An arginine, followed directly by a second one on the same helix, stood in the middle of the site addressed here on a 23S rRNA-associated protein from Rhodanobacteraceae. Every binding outcome below, like every structure, came from computation and not from measurement.

Target sequence: MALKPGHYRLLVWQEAMRLVRQVYLVTDGMPGKERYGLQSQIRRAVTSIPSNIAEGAARGSKAEYMRFLQIARGSLMELDTQLLLGQDLGYLGYDDGLRSAMESVLVKLNGLISSKQTGGKRA

Starting binder, a 68-residue minibinder: MSKSLFDESNPYVKEWFKYLAKAQVLNHKIRKSGKPPTPEQQKRWNYLNDKMNEAIAKKKEQDKKELQ

In silico complex, binder last:
């Protein structure tokens, strides 16, 4: 049975899920020799982003929420590096839409992480 | 949203989401452990990813036919 947790309404989670779709489409064109190498690494990095947002939102404390958001941000940085490597190796083209989507998620994660003392906690 | 790369009502997109959900659960377990995936977990990840690739390929073939 699928639960309907509150994170489904979080914009950052929704954008992270959309990012997963974009990355899967973009990496589908990578050579078969990378299916279990770089492609797999990219796809594991991007799928962890919404998972950690959801995990943080499910926790009962602000500190745990922030910790999981930091983990999600780390996965986003890992993804960025791996996508740049894929571009350098000639496997991936530059994609403005994907870059903009990644920046939007990063901005939202940074905003939530830096929100320590405000009444702006939303999860 | 209206410009999503996947139509969520499409059967191949639904298939992709089905395996994505399983892959997310597995990936979460792997990362929570703090260790590299076991050989069985790696095999499971490869299987799930292969199923997602198959769904993408079916969607791409469908899209190619619609352009012709």
């Amino acid at each position: 049975m699928a639960l309907k947790p509150g994170h489904y309404r979080l914009l950052v989670w929704q954008e992270a899920m959309r990012l997963v779709r974009q990355v899967y489409l973009v990496t589908d064109g990578m050579p078969g020799k990378e299916r279990y190498g770089l492609q797999s690494q990219i796809r594991r990095a991007v799928t962890s982003i919404p998972s950690n947002i959801a995990e943080g939102a499910a926790r009962g404390s602000k500190a745990e929420y922030m910790r999981f958001l930091q983990i999600a941000r780390g996965s986003l940085m890992e993804l960025d590096t791996q996508l740049l490597l894929g571009q350098d190796l000639g496997y991936l083209g530059y994609d403005d839409g994907l870059r903009s989507a990644m920046e939007s998620v990063l901005v939202k994660l940074n905003g939530l992480i830096s929100s320590k003392q405000t009444g702006g906690k939303r999860a | 949203m209206s410009k999503s790369l996947f139509d969520e009502s499409n059967p191949y997109v639904k298939e992709w989401f089905k395996y994505l959900a399983k892959a997310q659960v597995l990936n979460h377990k792997i990362r929570k452990s703090g260790k590299p995936p076991t050989p069985e977990q790696q095999k499971r990840w490869n299987y799930l990813n292969d199923k997602m690739n198959e769904a993408i390929a079916k969607k791409k073939e469908q899209d190619k036919k619609e352009l012709q």

That arginine, target R43, and its neighbor R44 supported W45 on the binder's second helix. On one side, the binder's N-terminal loop and the beginning of its first helix covered target R21, Y24 and L25. On the other, the end of the first helix met target T47, S48, E55 and E78. Each candidate was made from, and compared with, the best design up to that point, called the template.

The first candidate combined E8I, P37R and I56L, and computed binding went down. No reliable pose emerged. Binder E8 had formed a salt bridge with target R21, P37 had grazed target R44, and I56 had rested on target Y24 and D28. Removing the bridge or bringing a positive charge near R44 could each have been costly, but the edits were not separated.

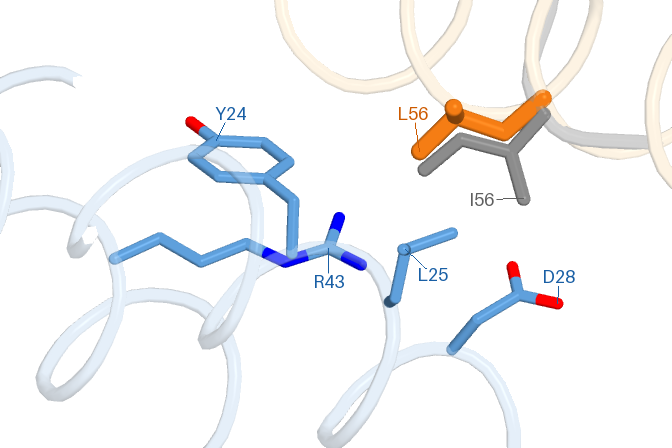
I56L overlaid on the template's pose near target Y24, L25, D28 and R43, with the old side chain gray, the new one orange and target residues blue. Here and below, any dashes link polar atoms that lie close in one sampled model; some don't hold up in repeat predictions, and the text doesn't count them.

F6N, in the N-terminal loop, was predicted to strengthen binding greatly. The phenylalanine had lain against target R21 and L25, whereas the asparagine hydrogen-bonded to R21. Farther away, binder Q24 gained packing on target T47, and binder N27 gained packing and a hydrogen bond with target R44. A small polar group may have suited the arginine better and let the first helix settle. This candidate became the template.

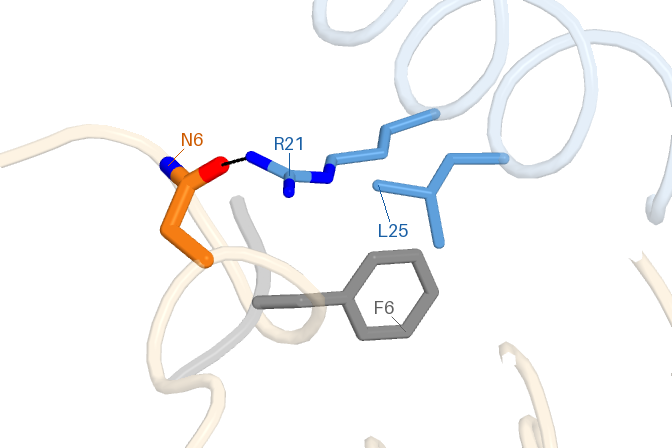
F6N beside target R21 and L25.

With Q42H, N49E and N53W together in the second helix, computed binding fell steeply, and the complex could not be modelled with confidence. Binder Q42 had only brushed target Y36 and S40, but N49 had hydrogen-bonded to target Y24 and R43, and N53 to R43. Disturbing that polar network, partly with a bulky ring, was a plausible cause.

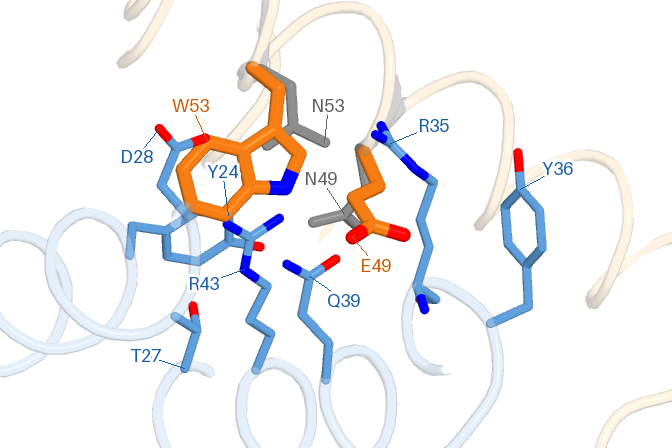
N49E and N53W overlaid on the template's pose among target Y24, D28, R35, Y36 and R43.

N53D alone raised computed binding. The asparagine's hydrogen bond to target R43 gave way to salt bridges with both R35 and R43. Aspartate adds a negative charge with almost no change in shape, and the attraction to the arginines apparently outweighed its closeness to the like-charged target D28. The edit was carried forward.

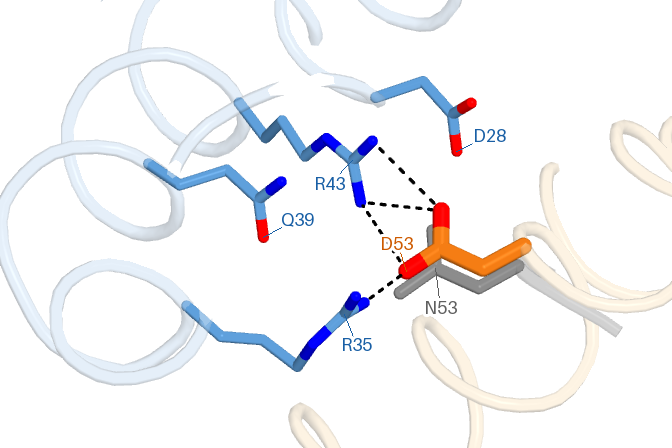
N53D with target D28, R35, Q39 and R43.

A candidate carrying S2F, E8W and N27S was predicted to weaken binding severely. Its placement on the target was uncertain. Binder S2 had made no lasting contact, but E8 had paired with target R21, and N27 had packed on target R44 while hydrogen-bonding to its backbone and to T47. Either of these positions might have explained the loss.

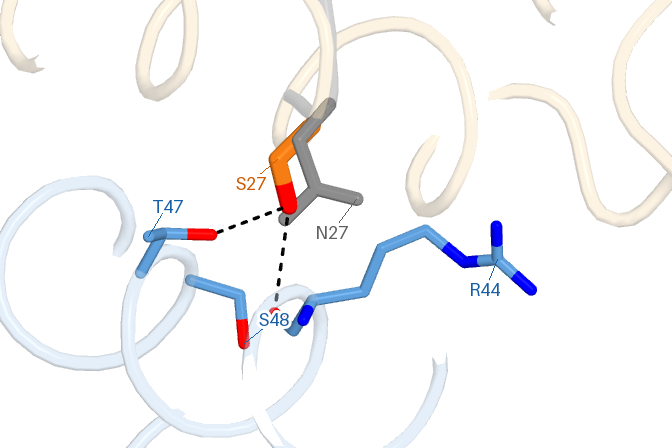
N27S near target R44, T47 and S48.

After L5W, in the N-terminal loop, computed binding went down. Leucine had packed against both target R21 and L25, while tryptophan reached only L25. The large, rigid ring probably fitted this surface less well. The template retained L5.

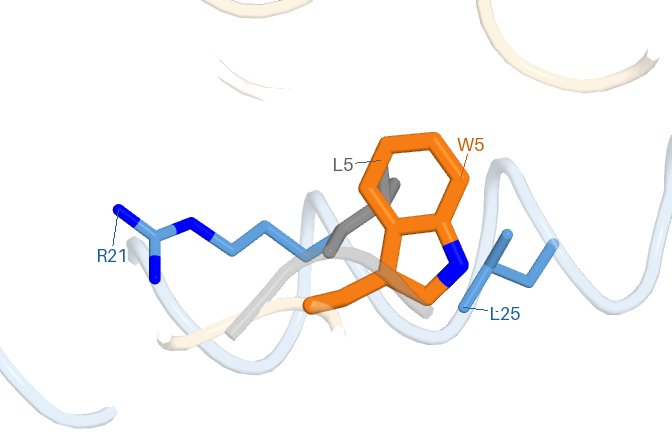
L5W against target R21 and L25.

P37K, in the loop between the helices, sent computed binding sharply down. The proline had scarcely touched target R44, and the lysine variant had no dependable pose. Lysine could have been repelled by the arginine, or the loop could have needed proline's rigidity. Both readings also fitted the earlier candidate containing P37R.

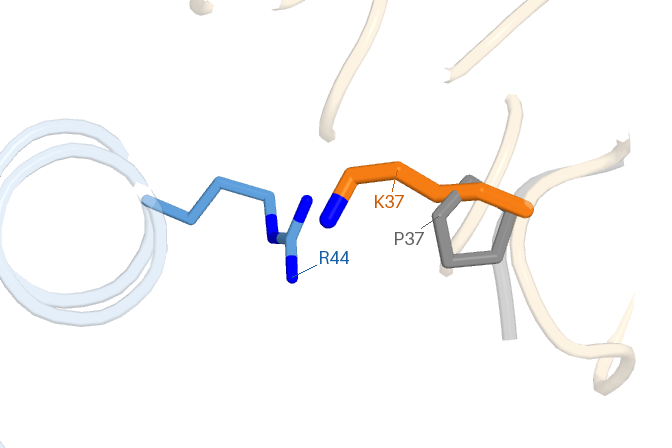
P37K overlaid on the template's pose beside target R44.

E8D, N27S and N46V were together predicted to weaken binding by a wide margin. Most contacts nevertheless survived: binder D8 still paired with target R21, V46 still packed on target Y36, and S27 hydrogen-bonded to target T47 and the R44 backbone. Binder R31 even gained a hydrogen bond to target S48. The shorter serine did lose the packing on R44, but the contacts did not clearly account for so large a drop.

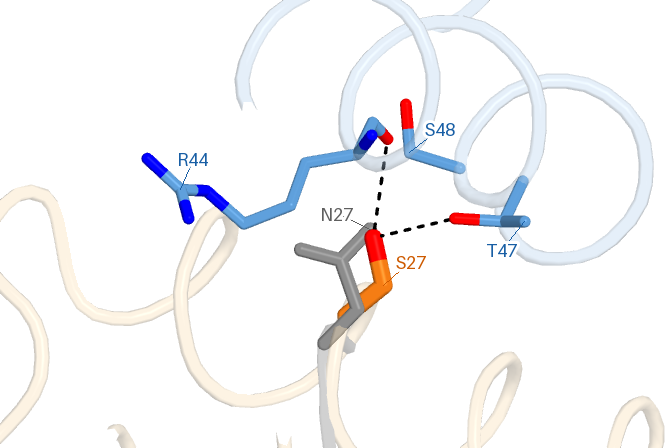
N27S alongside target R44, T47 and S48.

When S4I, A21E and D50M were introduced, computed binding went up. In the N-terminal loop, isoleucine packed on target L25, which serine had hardly reached. Binder position 21 made no steady contact before or after, and M50 gave up the aspartate's marginal contacts with target R35 and Y36. Elsewhere, binder H28 gained packing on target N52 and E55, and binder K32 on E55, while binder W16 left target V20 and binder I56 left target Y24. The nonpolar pairing with L25 was an appealing explanation, though this candidate could not apportion credit. All three edits entered the template.

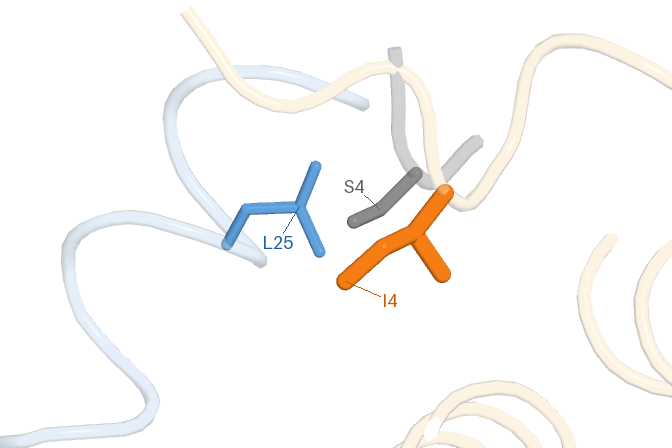
S4I next to target L25.

On this template, L5W was predicted to weaken binding greatly. The tryptophan now contacted both target R21 and L25, as leucine had, but binder E8 lost its salt bridge to R21 and binder K32 its packing on target E55. The ring again seemed too bulky, this time perhaps unsettling the surrounding loop.

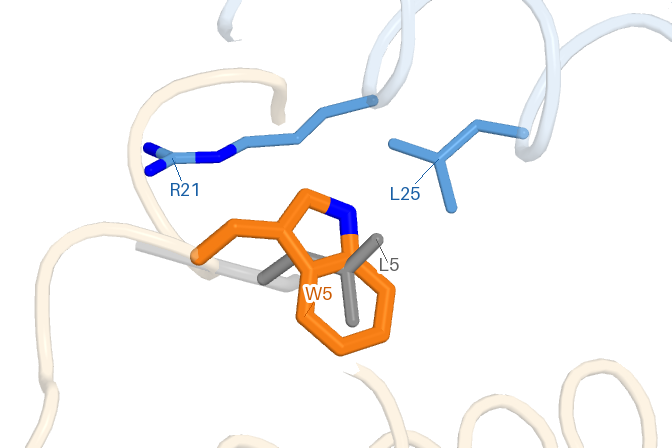
L5W with target R21 and L25.

Q24V, in the first helix, left computed binding about level. Glutamine and valine both packed on target T47, suggesting that this contact did not need the amide group. The template kept its glutamine.

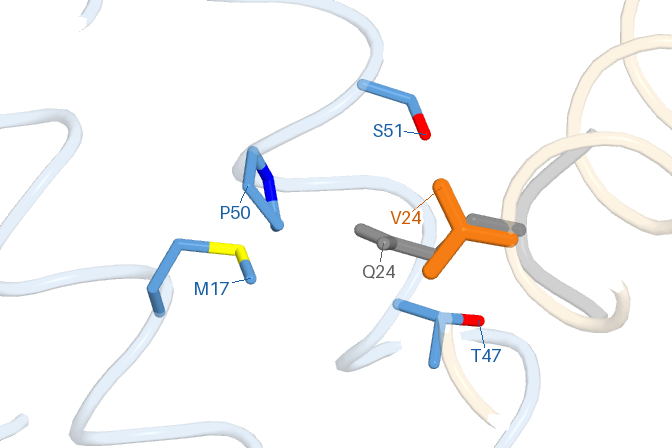
Q24V near target M17, T47, P50 and S51.

The reversion I4S lowered computed binding drastically. Isoleucine had packed on target L25, and with serine no trustworthy pose was found. This isolated position 4 and supported the value of a nonpolar partner for L25. Earlier templates had docked with serine there, however, so the dependence may have been particular to the background containing E21 and M50.

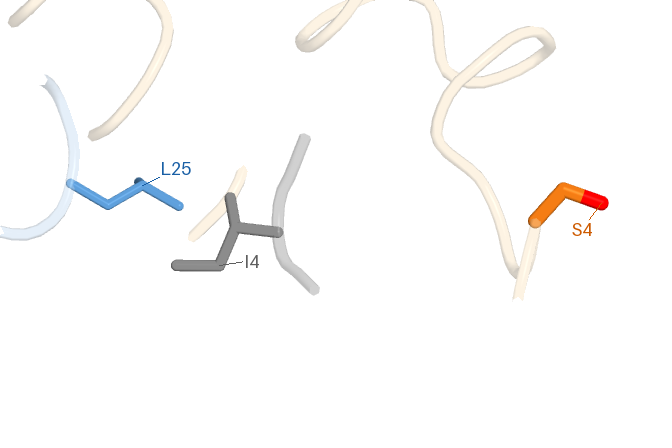
I4S overlaid on the template's pose next to target L25.

Computed binding was essentially unchanged by F17M, in the first helix. Methionine made only glancing contact with target R21, where phenylalanine had packed, but the backbone of binder L5 gained a hydrogen bond to that arginine. The two effects may have offset each other. The edit was not adopted.

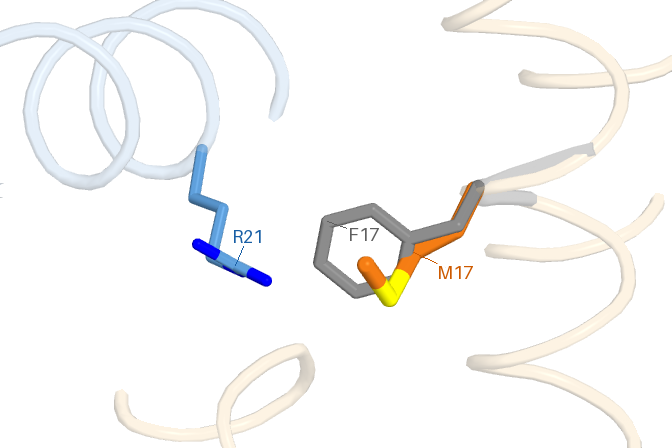
F17M beside target R21.

N46S, in the second helix, was predicted to weaken binding. Asparagine had rested against target Y36, which the smaller serine only just reached. Binder Q24 also traded its packing on target T47 for a hydrogen bond to target S51, and binder H28 lost packing on S51 and N52. Reduced support at Y36 may have shifted the binder as a whole.

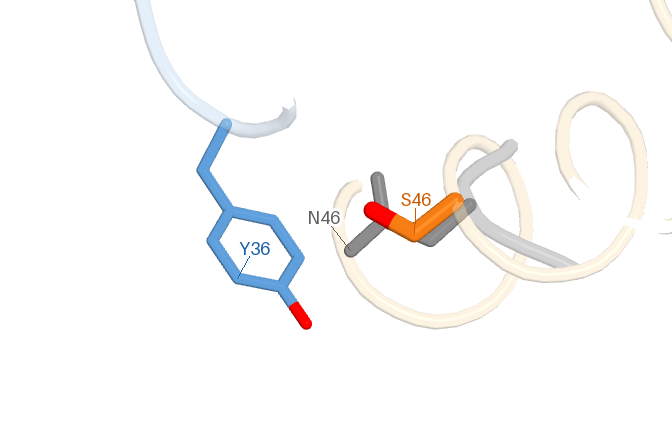
N46S beside target Y36.

With W16Y, in the first helix, computed binding dropped a long way. Tryptophan had covered target R21 and Y24, and the tyrosine variant could not be placed reliably. The broader indole was probably needed to span the arginine and the aromatic ring, although a role in the binder's own fold could not be excluded.

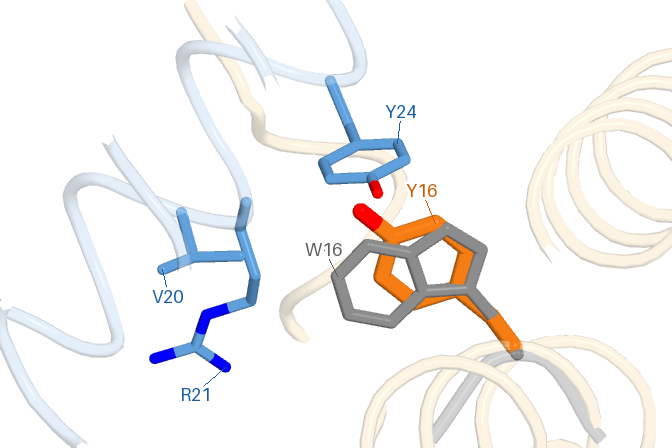
W16Y overlaid on the template's pose near target V20, R21 and Y24.

W45D, in the second helix, was predicted to weaken binding very substantially. Tryptophan had hydrogen-bonded to target S40 and lain across R43 and R44, whereas aspartate offered only a salt bridge to R44. Binder N27 also lost its hydrogen bond to the R44 backbone, and binder H28 its packing on target N52. Arginines present flat guanidinium faces and long aliphatic stems as well as charge, and covering them here appeared to be worth more than an ion pair.

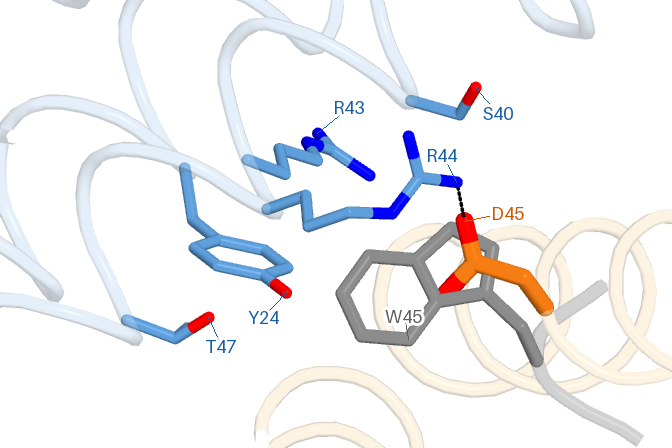
W45D among target Y24, S40, R43, R44 and T47.

Computed binding went far down with R31S, late in the first helix. The arginine had packed on target S48, hydrogen-bonded to S48 and S75, and formed a salt bridge with target E78. Serine merely grazed S48, and binder Q24 and H28 lost packing as well. Relief from the nearby positive charge of target R44 and new hydrogen bonds from binder L5 and N27 did not compensate. Reaching E78 presumably required a long, basic side chain.

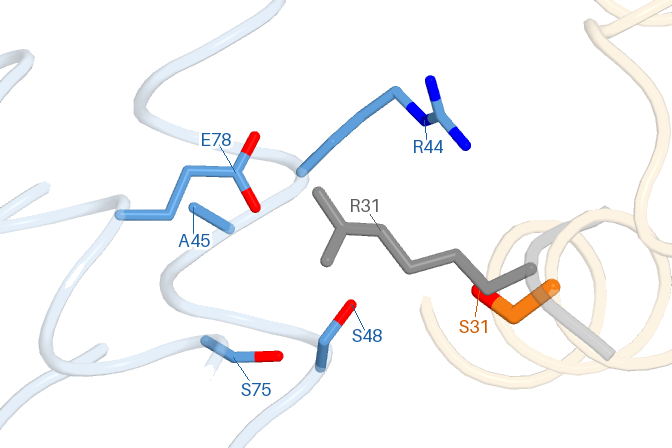
R31S among target R44, A45, S48, S75 and E78.

The combination of L5W, Q24V and M50D was predicted to weaken binding heavily. Binder W5 packed on target L25 but not R21, V24 kept the contact with target T47, and D50 formed a salt bridge with target R35 where methionine had no steady partner. Binder N27 lost a hydrogen bond to target R44. Since L5W alone had been very costly on this template and Q24V neutral, the tryptophan was the likeliest cause, and the effect of M50D remained unresolved.

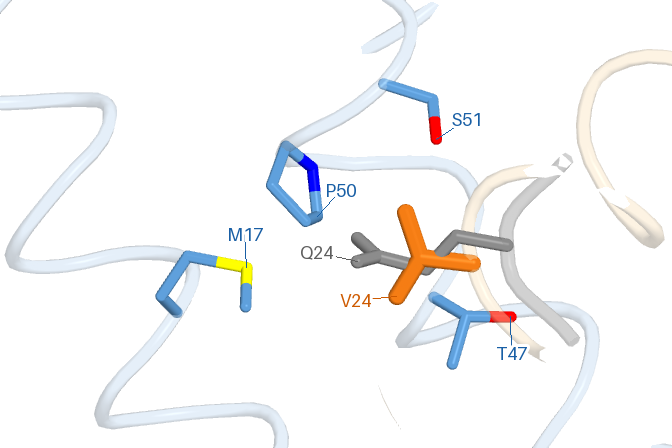
Q24V with target M17, T47, P50 and S51.

L5I brought a large fall in computed binding. Isoleucine packed on target R21 and L25 just as leucine had, so the contacts did not explain the result. Together with the tryptophan variants, it suggested a requirement for leucine's particular shape rather than for hydrophobicity alone.

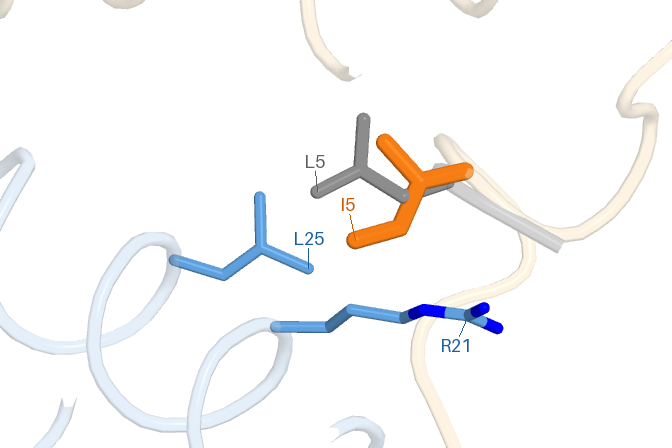
L5I against target R21 and L25.

The best design overall was the template carrying S4I, F6N, A21E, D50M and N53D. Its interface was modelled with confidence, and it was predicted to bind far more strongly than the starting binder.

Final sequence: MSKILNDESNPYVKEWFKYLEKAQVLNHKIRKSGKPPTPEQQKRWNYLNMKMDEAIAKKKEQDKKELQ

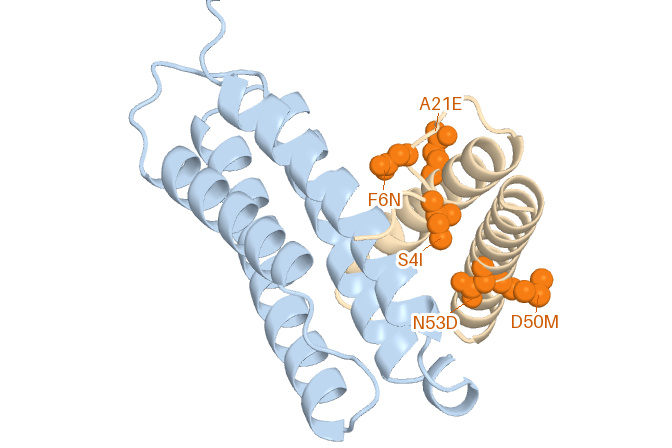
The final complex, with the target pale blue, the binder pale orange and side chains that differ from the start as orange spheres.

For this target, the predictions favored covering the arginines with broad side chains and placing polar partners around them. At target R21, Y24 and L25, they favored a binder with tryptophan at 16, leucine at 5, nonpolar isoleucine at 4 and asparagine rather than phenylalanine at 6. At target R43 and R44, they favored tryptophan at binder position 45, with aspartate at 53 pairing with R35 and R43. A long, basic residue at binder position 31 suited target S48, S75 and E78, and asparagine at 46 suited target Y36 better than serine. Binder E8, N27 and N49 supplied polar contacts but were changed only alongside other edits, so their individual importance was less certain. Positions 17 and 24 tolerated the substitutions tried.

The predictions disfavored replacing either interface tryptophan with a smaller residue, even one of complementary charge, and shortening the side chains at binder positions 4, 31 or 46. They also argued against bulky or beta-branched replacements for L5, and against exchanging the loop proline at 37 for a basic residue near target R44.